Side-chain swaps in a minibinder against ferrous iron transport protein A

The target was ferrous iron transport protein A from Cellulomonas.

Target sequence: MDPVDPALAGVRAYLSHLDGCEVVVRTLSGREYTGPLSCLLSGNVVFVGPSGAAPCIRIDAVESVLLLRGQPGR

Starting binder: SREERALRWLAHVLRVLLEDRRRENPGLSRRAIARKVFQDAKIVIRKFPPELFRSRRAFRRILRRVRPLIPEILDELEEEDR

A model of the two together, with the target as the first chain:
């Protein structure tokens, strides 16, 4: 289920604050990805994992995000 | 090789970005979509800086190899839409 526009904006803002943190991202398909989060908001995606190998996850496919380590940015 | 793995990974990322742009911005021309996705690719490469992009030369070499992938992927996506 795709989030409504206001909910998507909230998810984008939340993910943006977690950029650079170690996270667990669970997708709507049930897969989980653990690792450093990197956001490309202009492309509506995030990356979770090591440089050059991180899965590319559409933001609208994100079910939940768990912060493991790091300080959310301002 | 490390470069080939990086290019395969980048090709996957490019496909995701191109699919998204085509779905979210159906009124944009093929050229406009390709341009936006290429700019995103440059950002992706810079956000994952370490050993793949130790030099400006390596960065530019990878970008040169990425550029032709975009029209190839667009051709595939357009064929799938038929």
């Amino acid at each position: 289920m795709d989030p409504v526009d206001p909910a998507l904006a909230g998810v984008r803002a939340y993910l943006s604050h977690l950029d650079g943190c170690e996270v667990v991202v669970r997708t709507l398909s049930g897969r989980e990805y653990t690792g450093p989060l990197s956001c490309l908001l202009s492309g509506n995606v995030v990356f979770v994992g090591p440089s050059g190998a991180a899965p590319c996850i559409r933001i609208d496919a994100v079910e939940s995000v768990l912060l493991l380590r790091g300080q959310p940015g301002r | 090789s490390r470069e080939e793995r990086a290019l395969r990974w980048l090709a996957h990322v490019l496909r995701v970005l191109l699919e998204d742009r085509r779905r979210e911005n159906p009124g944009l021309s093929r050229r406009a979509i390709a341009r936006k996705v290429f700019q995103d690719a440059k950002i992706v490469i810079r956000k994952f800086p370490p050993e793949l992009f130790r030099s400006r030369r390596a960065f530019r070499r990878i970008l040169r190899r990425v550029r032709p992938l975009i029209p190839e992927i667009l051709d595939e996506l357009e064929e799938e839409d038929r």

All structures and binding effects described here were computed, and none was measured.

Trial 1 made two swaps in the binder's first helix, L to H at position 17 and D to P at position 20. L17 had rested against target L40, G43 and V45, and D20 had hydrogen-bonded to target N44. The pair was predicted to be severely damaging, so the starting design remained the current lead. The variant could not be placed reliably on the target. A polar ring on a nonpolar patch or a helix-breaking proline could each have been responsible.

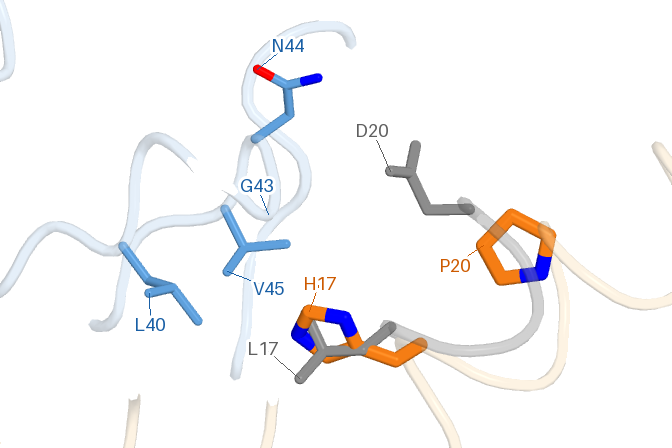
The swaps at 17 and 20 near target L40, G43, N44 and V45, with old side chains gray, new ones orange and target residues blue. Each close-up shows one of several predicted models, with close polar atoms joined by dashes; the description keeps to bonds found in a majority of the models.

Trial 2 changed W to M at position 9 and F to L at position 48. W9, in the first helix, had covered target F47, G52 and A53 and hydrogen-bonded to the A54 backbone. F48, in the second helix, had touched target S38, F47 and S51. Predicted affinity fell steeply, and no dependable binding mode emerged. Methionine lacks tryptophan's broad ring and its hydrogen-bond donor, a plausible cost, though the two swaps could not be separated.

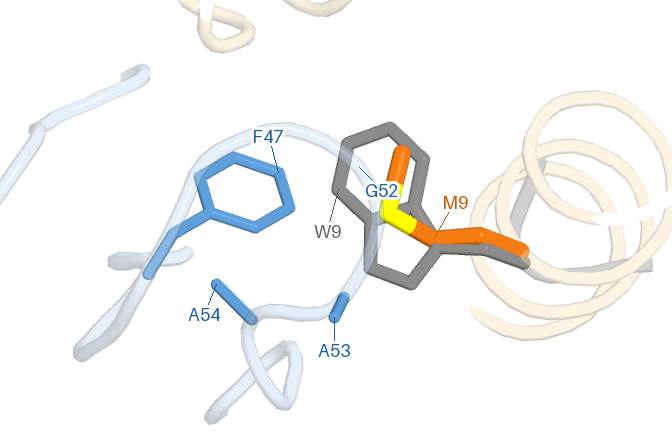
W to M at 9, overlaid on the earlier pose, with target F47, G52, A53 and A54.

Trial 3 swapped H to V at position 12, a first-helix residue that had only grazed target C56. The variant ranked far worse than the current lead, and its position on the target was uncertain. So faint a contact did not explain the drop, although valine's weak preference for helices may have contributed.

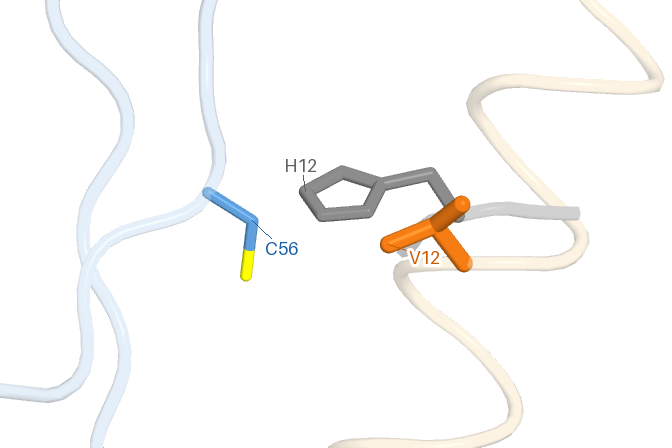
H to V at 12, beside target C56.

Trial 4 combined K to H at position 47 with F to M at position 48. Binder K47 had formed a salt bridge with target D19 and a hydrogen bond to the C39 backbone, while F48 had lain against target S38, F47 and S51. Together the swaps were expected to reduce affinity sharply. No clear pose was found. Histidine is shorter than lysine and mostly neutral, so it probably could not maintain the salt bridge, but the methionine may also have mattered.

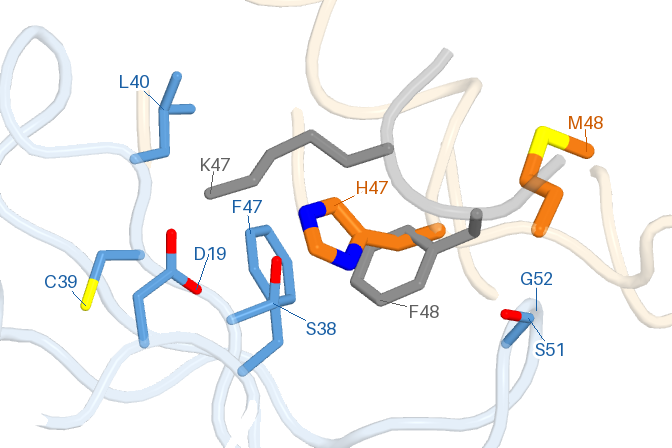
The swaps at 47 and 48, overlaid on the earlier pose, with target D19, S38, C39, L40, F47, S51 and G52.

In trial 5 the swap was V to Y at position 13, where the first helix had met target F47 and C56. It was predicted to destabilize the complex greatly, leaving the binder without a well-defined placement. The likely trouble was size, since a tyrosine ring needs much more room than valine.

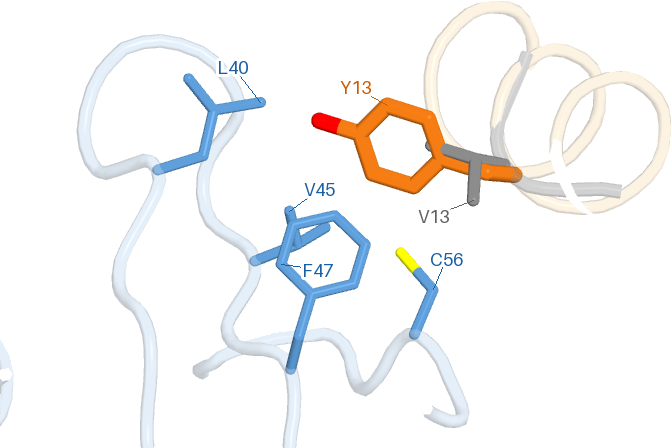
V to Y at 13, overlaid on the earlier pose, with target L40, V45, F47 and C56.

Trial 6 changed F to Q at position 48, replacing the ring that had touched target S38, F47 and S51. Predicted affinity rose sharply, and the variant became the current lead. Q48 kept only the contact with S51, so the contacts alone did not account for the gain. A flexible polar side chain may have suited this serine-lined edge better than a rigid nonpolar ring.

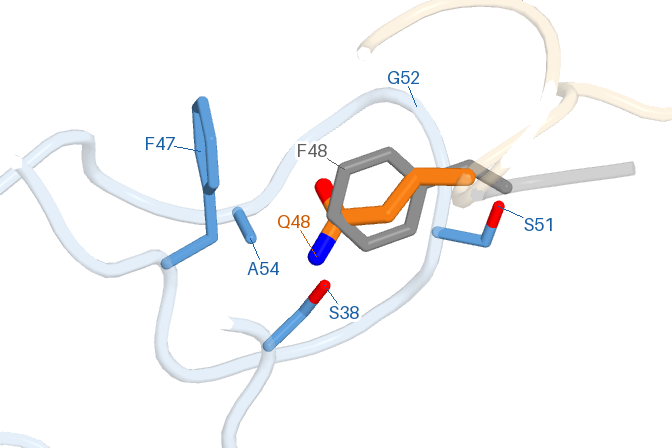
F to Q at 48, with target S38, F47, S51, G52 and A54.

Trial 7 swapped L to N at position 17, the leucine lying against target L40, G43 and V45. This ranked far worse, and the complex had no trustworthy arrangement. Asparagine is smaller and polar, and it probably gave up hydrophobic contact without finding partners for its amide. Altering this position alone was thus enough for a large predicted loss.

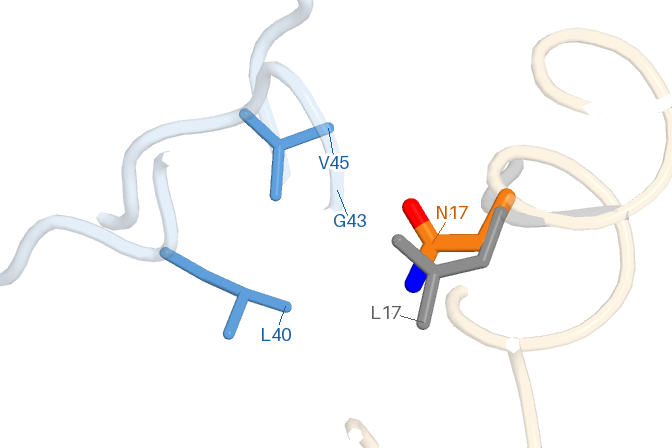
L to N at 17, overlaid on the earlier pose, with target L40, G43 and V45.

Trial 8 changed V to D at position 16, a first-helix residue that had sat against target C56. The swap was predicted to be highly damaging. No reliable pose remained, perhaps because a carboxylate is costly to strip of water and bury against a cysteine.

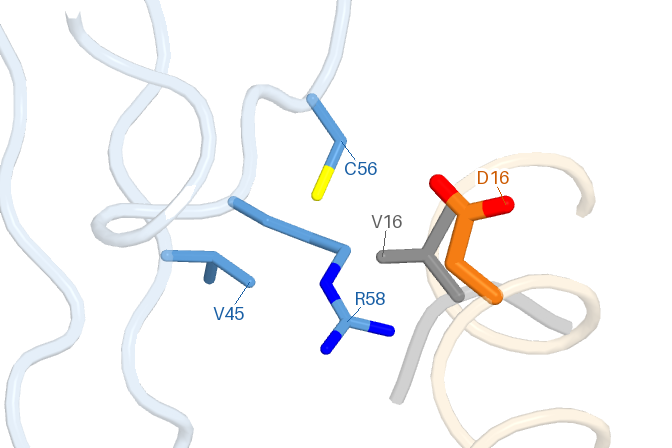
V to D at 16, with target V45, C56 and R58.

Trial 9 paired R to K at position 21 with E to N at position 24. R21 had hydrogen-bonded to the backbone of target S42, and E24 had just brushed target N44. The variant ranked better, and both swaps were carried into the current lead. K21 made the same hydrogen bond and N24 the same faint contact. These contacts offered no explanation, and neither swap could be credited alone.

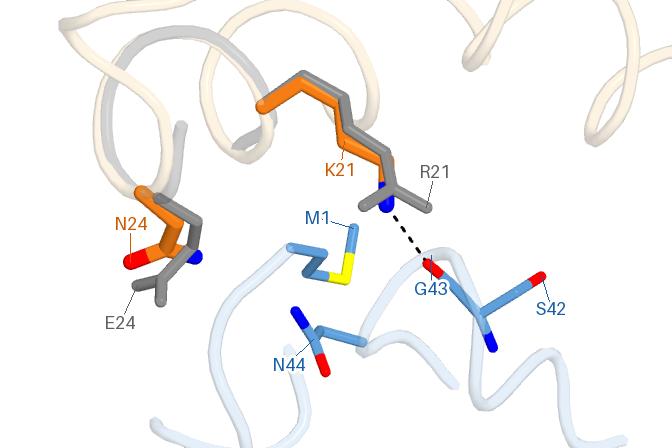
The swaps at 21 and 24, with target M1, S42, G43 and N44.

Trial 10 swapped D to E at position 20, where the aspartate had leaned on target N44 and hydrogen-bonded to it. Predicted affinity was essentially unchanged, and the current lead kept D20. Glutamate preserved both interactions, suggesting that the site could accommodate either length of acidic side chain.

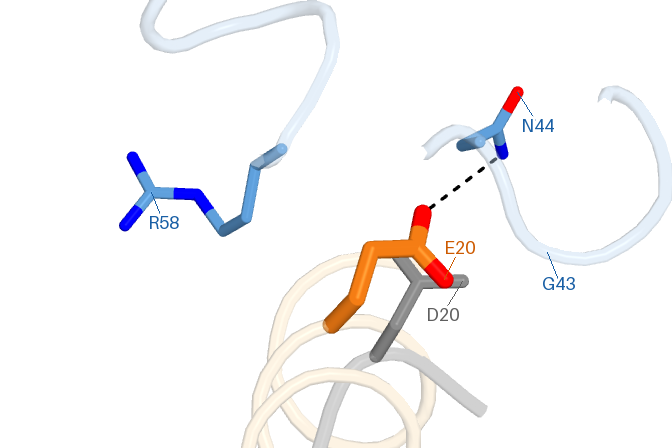
D to E at 20, with target G43, N44 and R58.

Trial 11 changed P to F at position 49, in the loop after the binder's second helix. The proline had touched target S51. The swap was predicted to be advantageous and entered the current lead. F49 settled against target G52, and neighboring Q48 gained a hydrogen bond to target S38 and another from its own backbone to S51. Glycine leaves a flat surface for a ring to cover, and removing proline may have let the binder's backbone adjust.

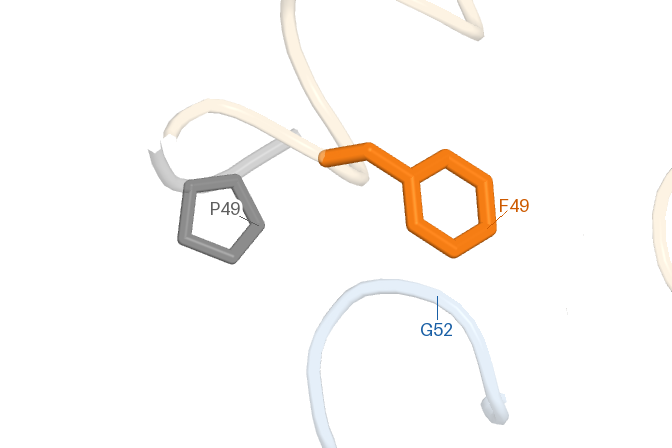
P to F at 49 beside target G52, with the old binder overlaid on the new pose.

Trial 12 swapped Q to F at position 48. By then the glutamine touched target F47 and hydrogen-bonded to S38, with further hydrogen bonds to S51 and G52 that involved backbone atoms. The swap was expected to reduce affinity, and Q48 stayed. Phenylalanine contacted S38, F47 and S51 and kept the backbone bond to S51, but the bonds to S38 and G52 disappeared, and binder V44 lost touch with target F47. This supported the idea that the position favored an amide over a ring.

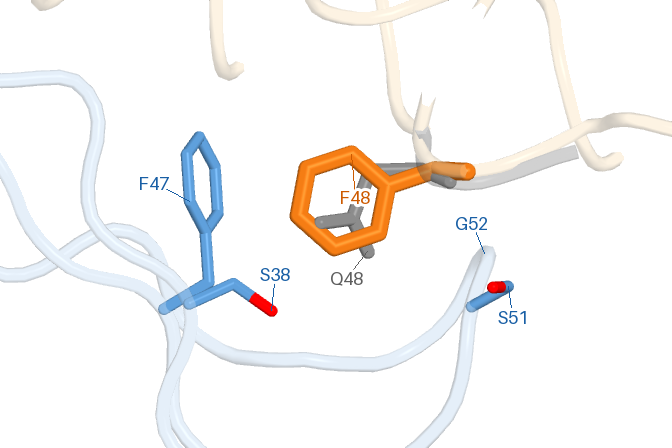
Q to F at 48, with target S38, F47, S51 and G52.

Trial 13 changed R to Y at position 23, a first-helix arginine close to the like charge of target R58. The swap was predicted to be tolerated, without displacing the current lead. Y23 made no lasting contact with the target. Removing the apparent repulsion brought no benefit, possibly because water already screened the two charges.

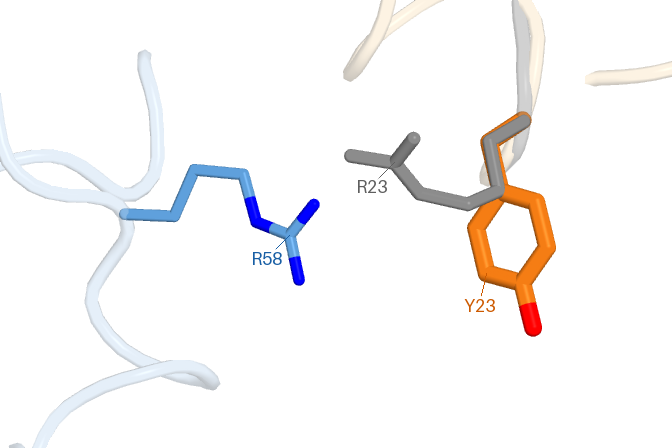
R to Y at 23, near target R58.

Trial 14 swapped L to F at position 17, again at the patch formed by target L40, G43 and V45. The variant ranked worse. F17 reached the same residues, but contacts shifted elsewhere. Binder W9, K47 and Q48 gained hydrogen bonds, while W9 came away from target G52, V16 from C56 and R23 from R58. The larger ring probably nudged the helix out of its seat. Given the earlier asparagine result, this site appeared to select for both nonpolar character and size.

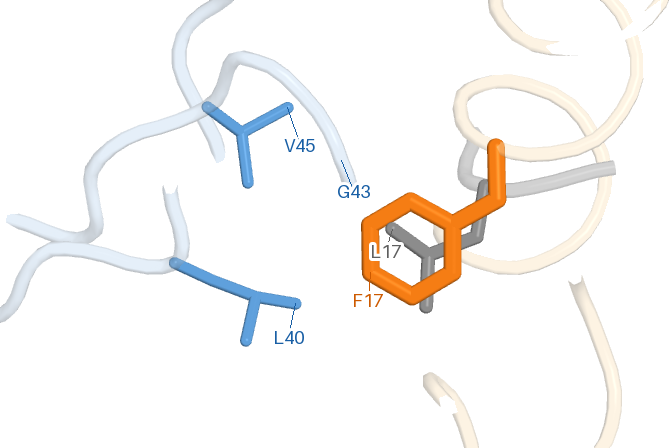
L to F at 17, with target L40, G43 and V45.

Trial 15 changed N to E at position 25, a loop residue that had hydrogen-bonded to target D2. It ranked about level with the current lead and was not kept. E25 found no stable partner. Target D2 lost its salt bridge with binder K21 but also moved away from the like charge of D20, so these effects may have offset each other. Binder Q48 also lost contact with target F47.

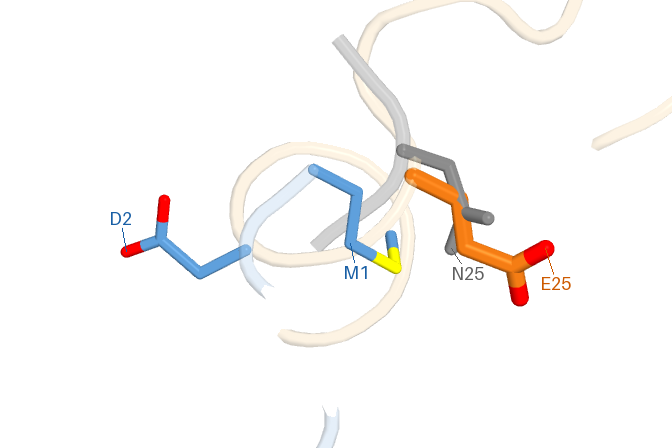
N to E at 25, with target M1 and D2.

Trial 16 made two second-helix swaps, I to W at position 43 and Q to Y at position 48. I43 had touched target L40, and Q48 had touched F47 and hydrogen-bonded to S38, S51 and G52. Predicted affinity fell. W43 spanned target L40 and F47, while Y48 bonded to S38 and contacted F47, P50, S51 and A54, but lost the bonds to S51 and G52. Binder V16 shifted from target C56 to R58, and D40 loosened against S42. The added bulk may have disturbed the fit, though neither swap was tested alone.

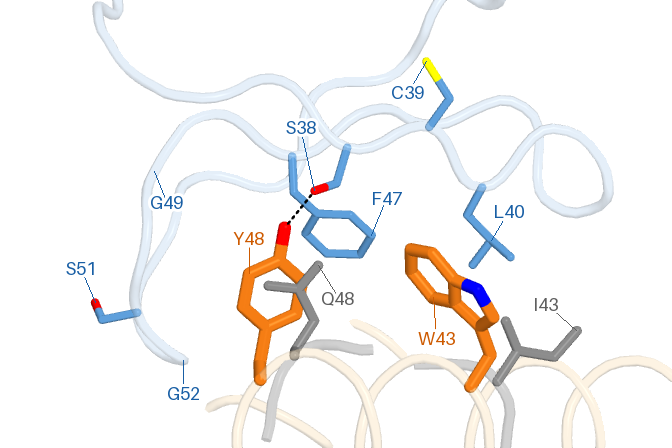
The swaps at 43 and 48, with target S38, C39, L40, F47, G49, S51 and G52.

Trial 17 swapped N to K at position 25, replacing the loop's hydrogen bond donor to target D2. The change was predicted to be neutral, and N25 was retained. Despite its complementary charge, K25 formed no persistent contact, and D2 again parted from binder D20 and K21. With both charges giving the same result, this contact near the target's terminus seemed to contribute little.

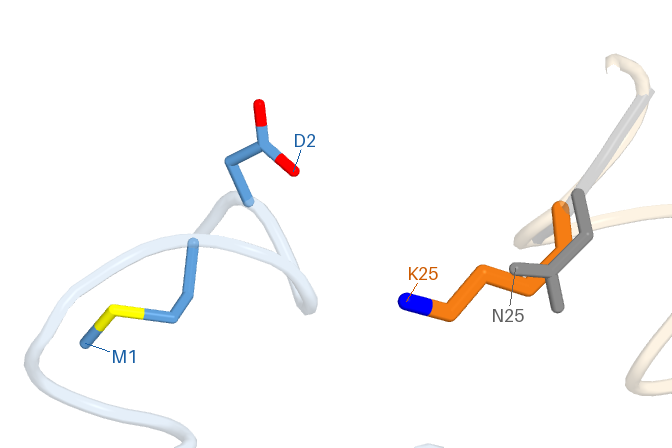
N to K at 25, with target M1 and D2.

Trial 18 changed D to W at position 40, where the second-helix aspartate had touched target L40 and S42 and hydrogen-bonded to S42. The swap was predicted to destabilize the complex. W40 kept those interactions and also reached target G43, but binder K21 lost its bond to the S42 backbone, D20 loosened against N44 and drew near the like charge of target D60, and Q48 left F47. The large ring probably crowded the neighboring first-helix contacts.

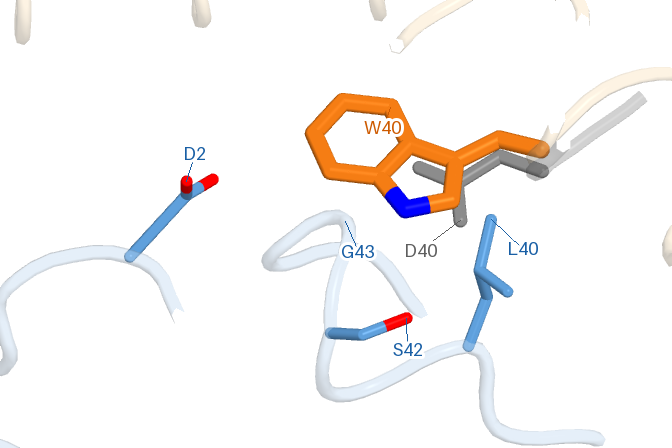
D to W at 40, with target D2, L40, S42 and G43.

The best design overall was the one from trial 11, carrying R to K at position 21, E to N at 24, F to Q at 48 and P to F at 49. It ranked far better than the start, and its interface was predicted with confidence.

Final binder: SREERALRWLAHVLRVLLEDKRRNNPGLSRRAIARKVFQDAKIVIRKQFPELFRSRRAFRRILRRVRPLIPEILDELEEEDR

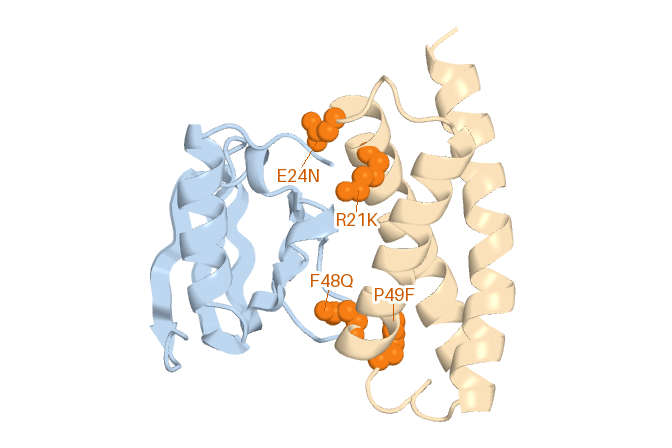
The whole final complex, with the target pale blue, the binder pale orange and the side chains that differ from the start as orange spheres.

The predictions favored a closely fitted nonpolar face on the binder's first helix: small V13 and V16 against target F47 and C56, and L17 on the L40, G43 and V45 patch. W9 covered target F47, G52 and A53, while binder I43 and V44 added contact with L40 and F47. Around this core, the favored design had glutamine at 48 for hydrogen bonds to target S38, S51 and G52, an aromatic ring at 49 over G52, and lysine at 47 facing D19. Either acid served at 20 beside target N44, and D40 and K21 bonded to S42. The evidence for W9, K21, N24, I43 and K47 came only from paired swaps.

The predictions argued against charge at 16, a polar residue at 17, aromatic bulk at 13, 17, 40 or 48, and valine in place of H12. Positions 23 and 25 were indifferent to the swaps tried. Larger side chains that touched more of the target did not raise predicted affinity when they displaced contacts already in place.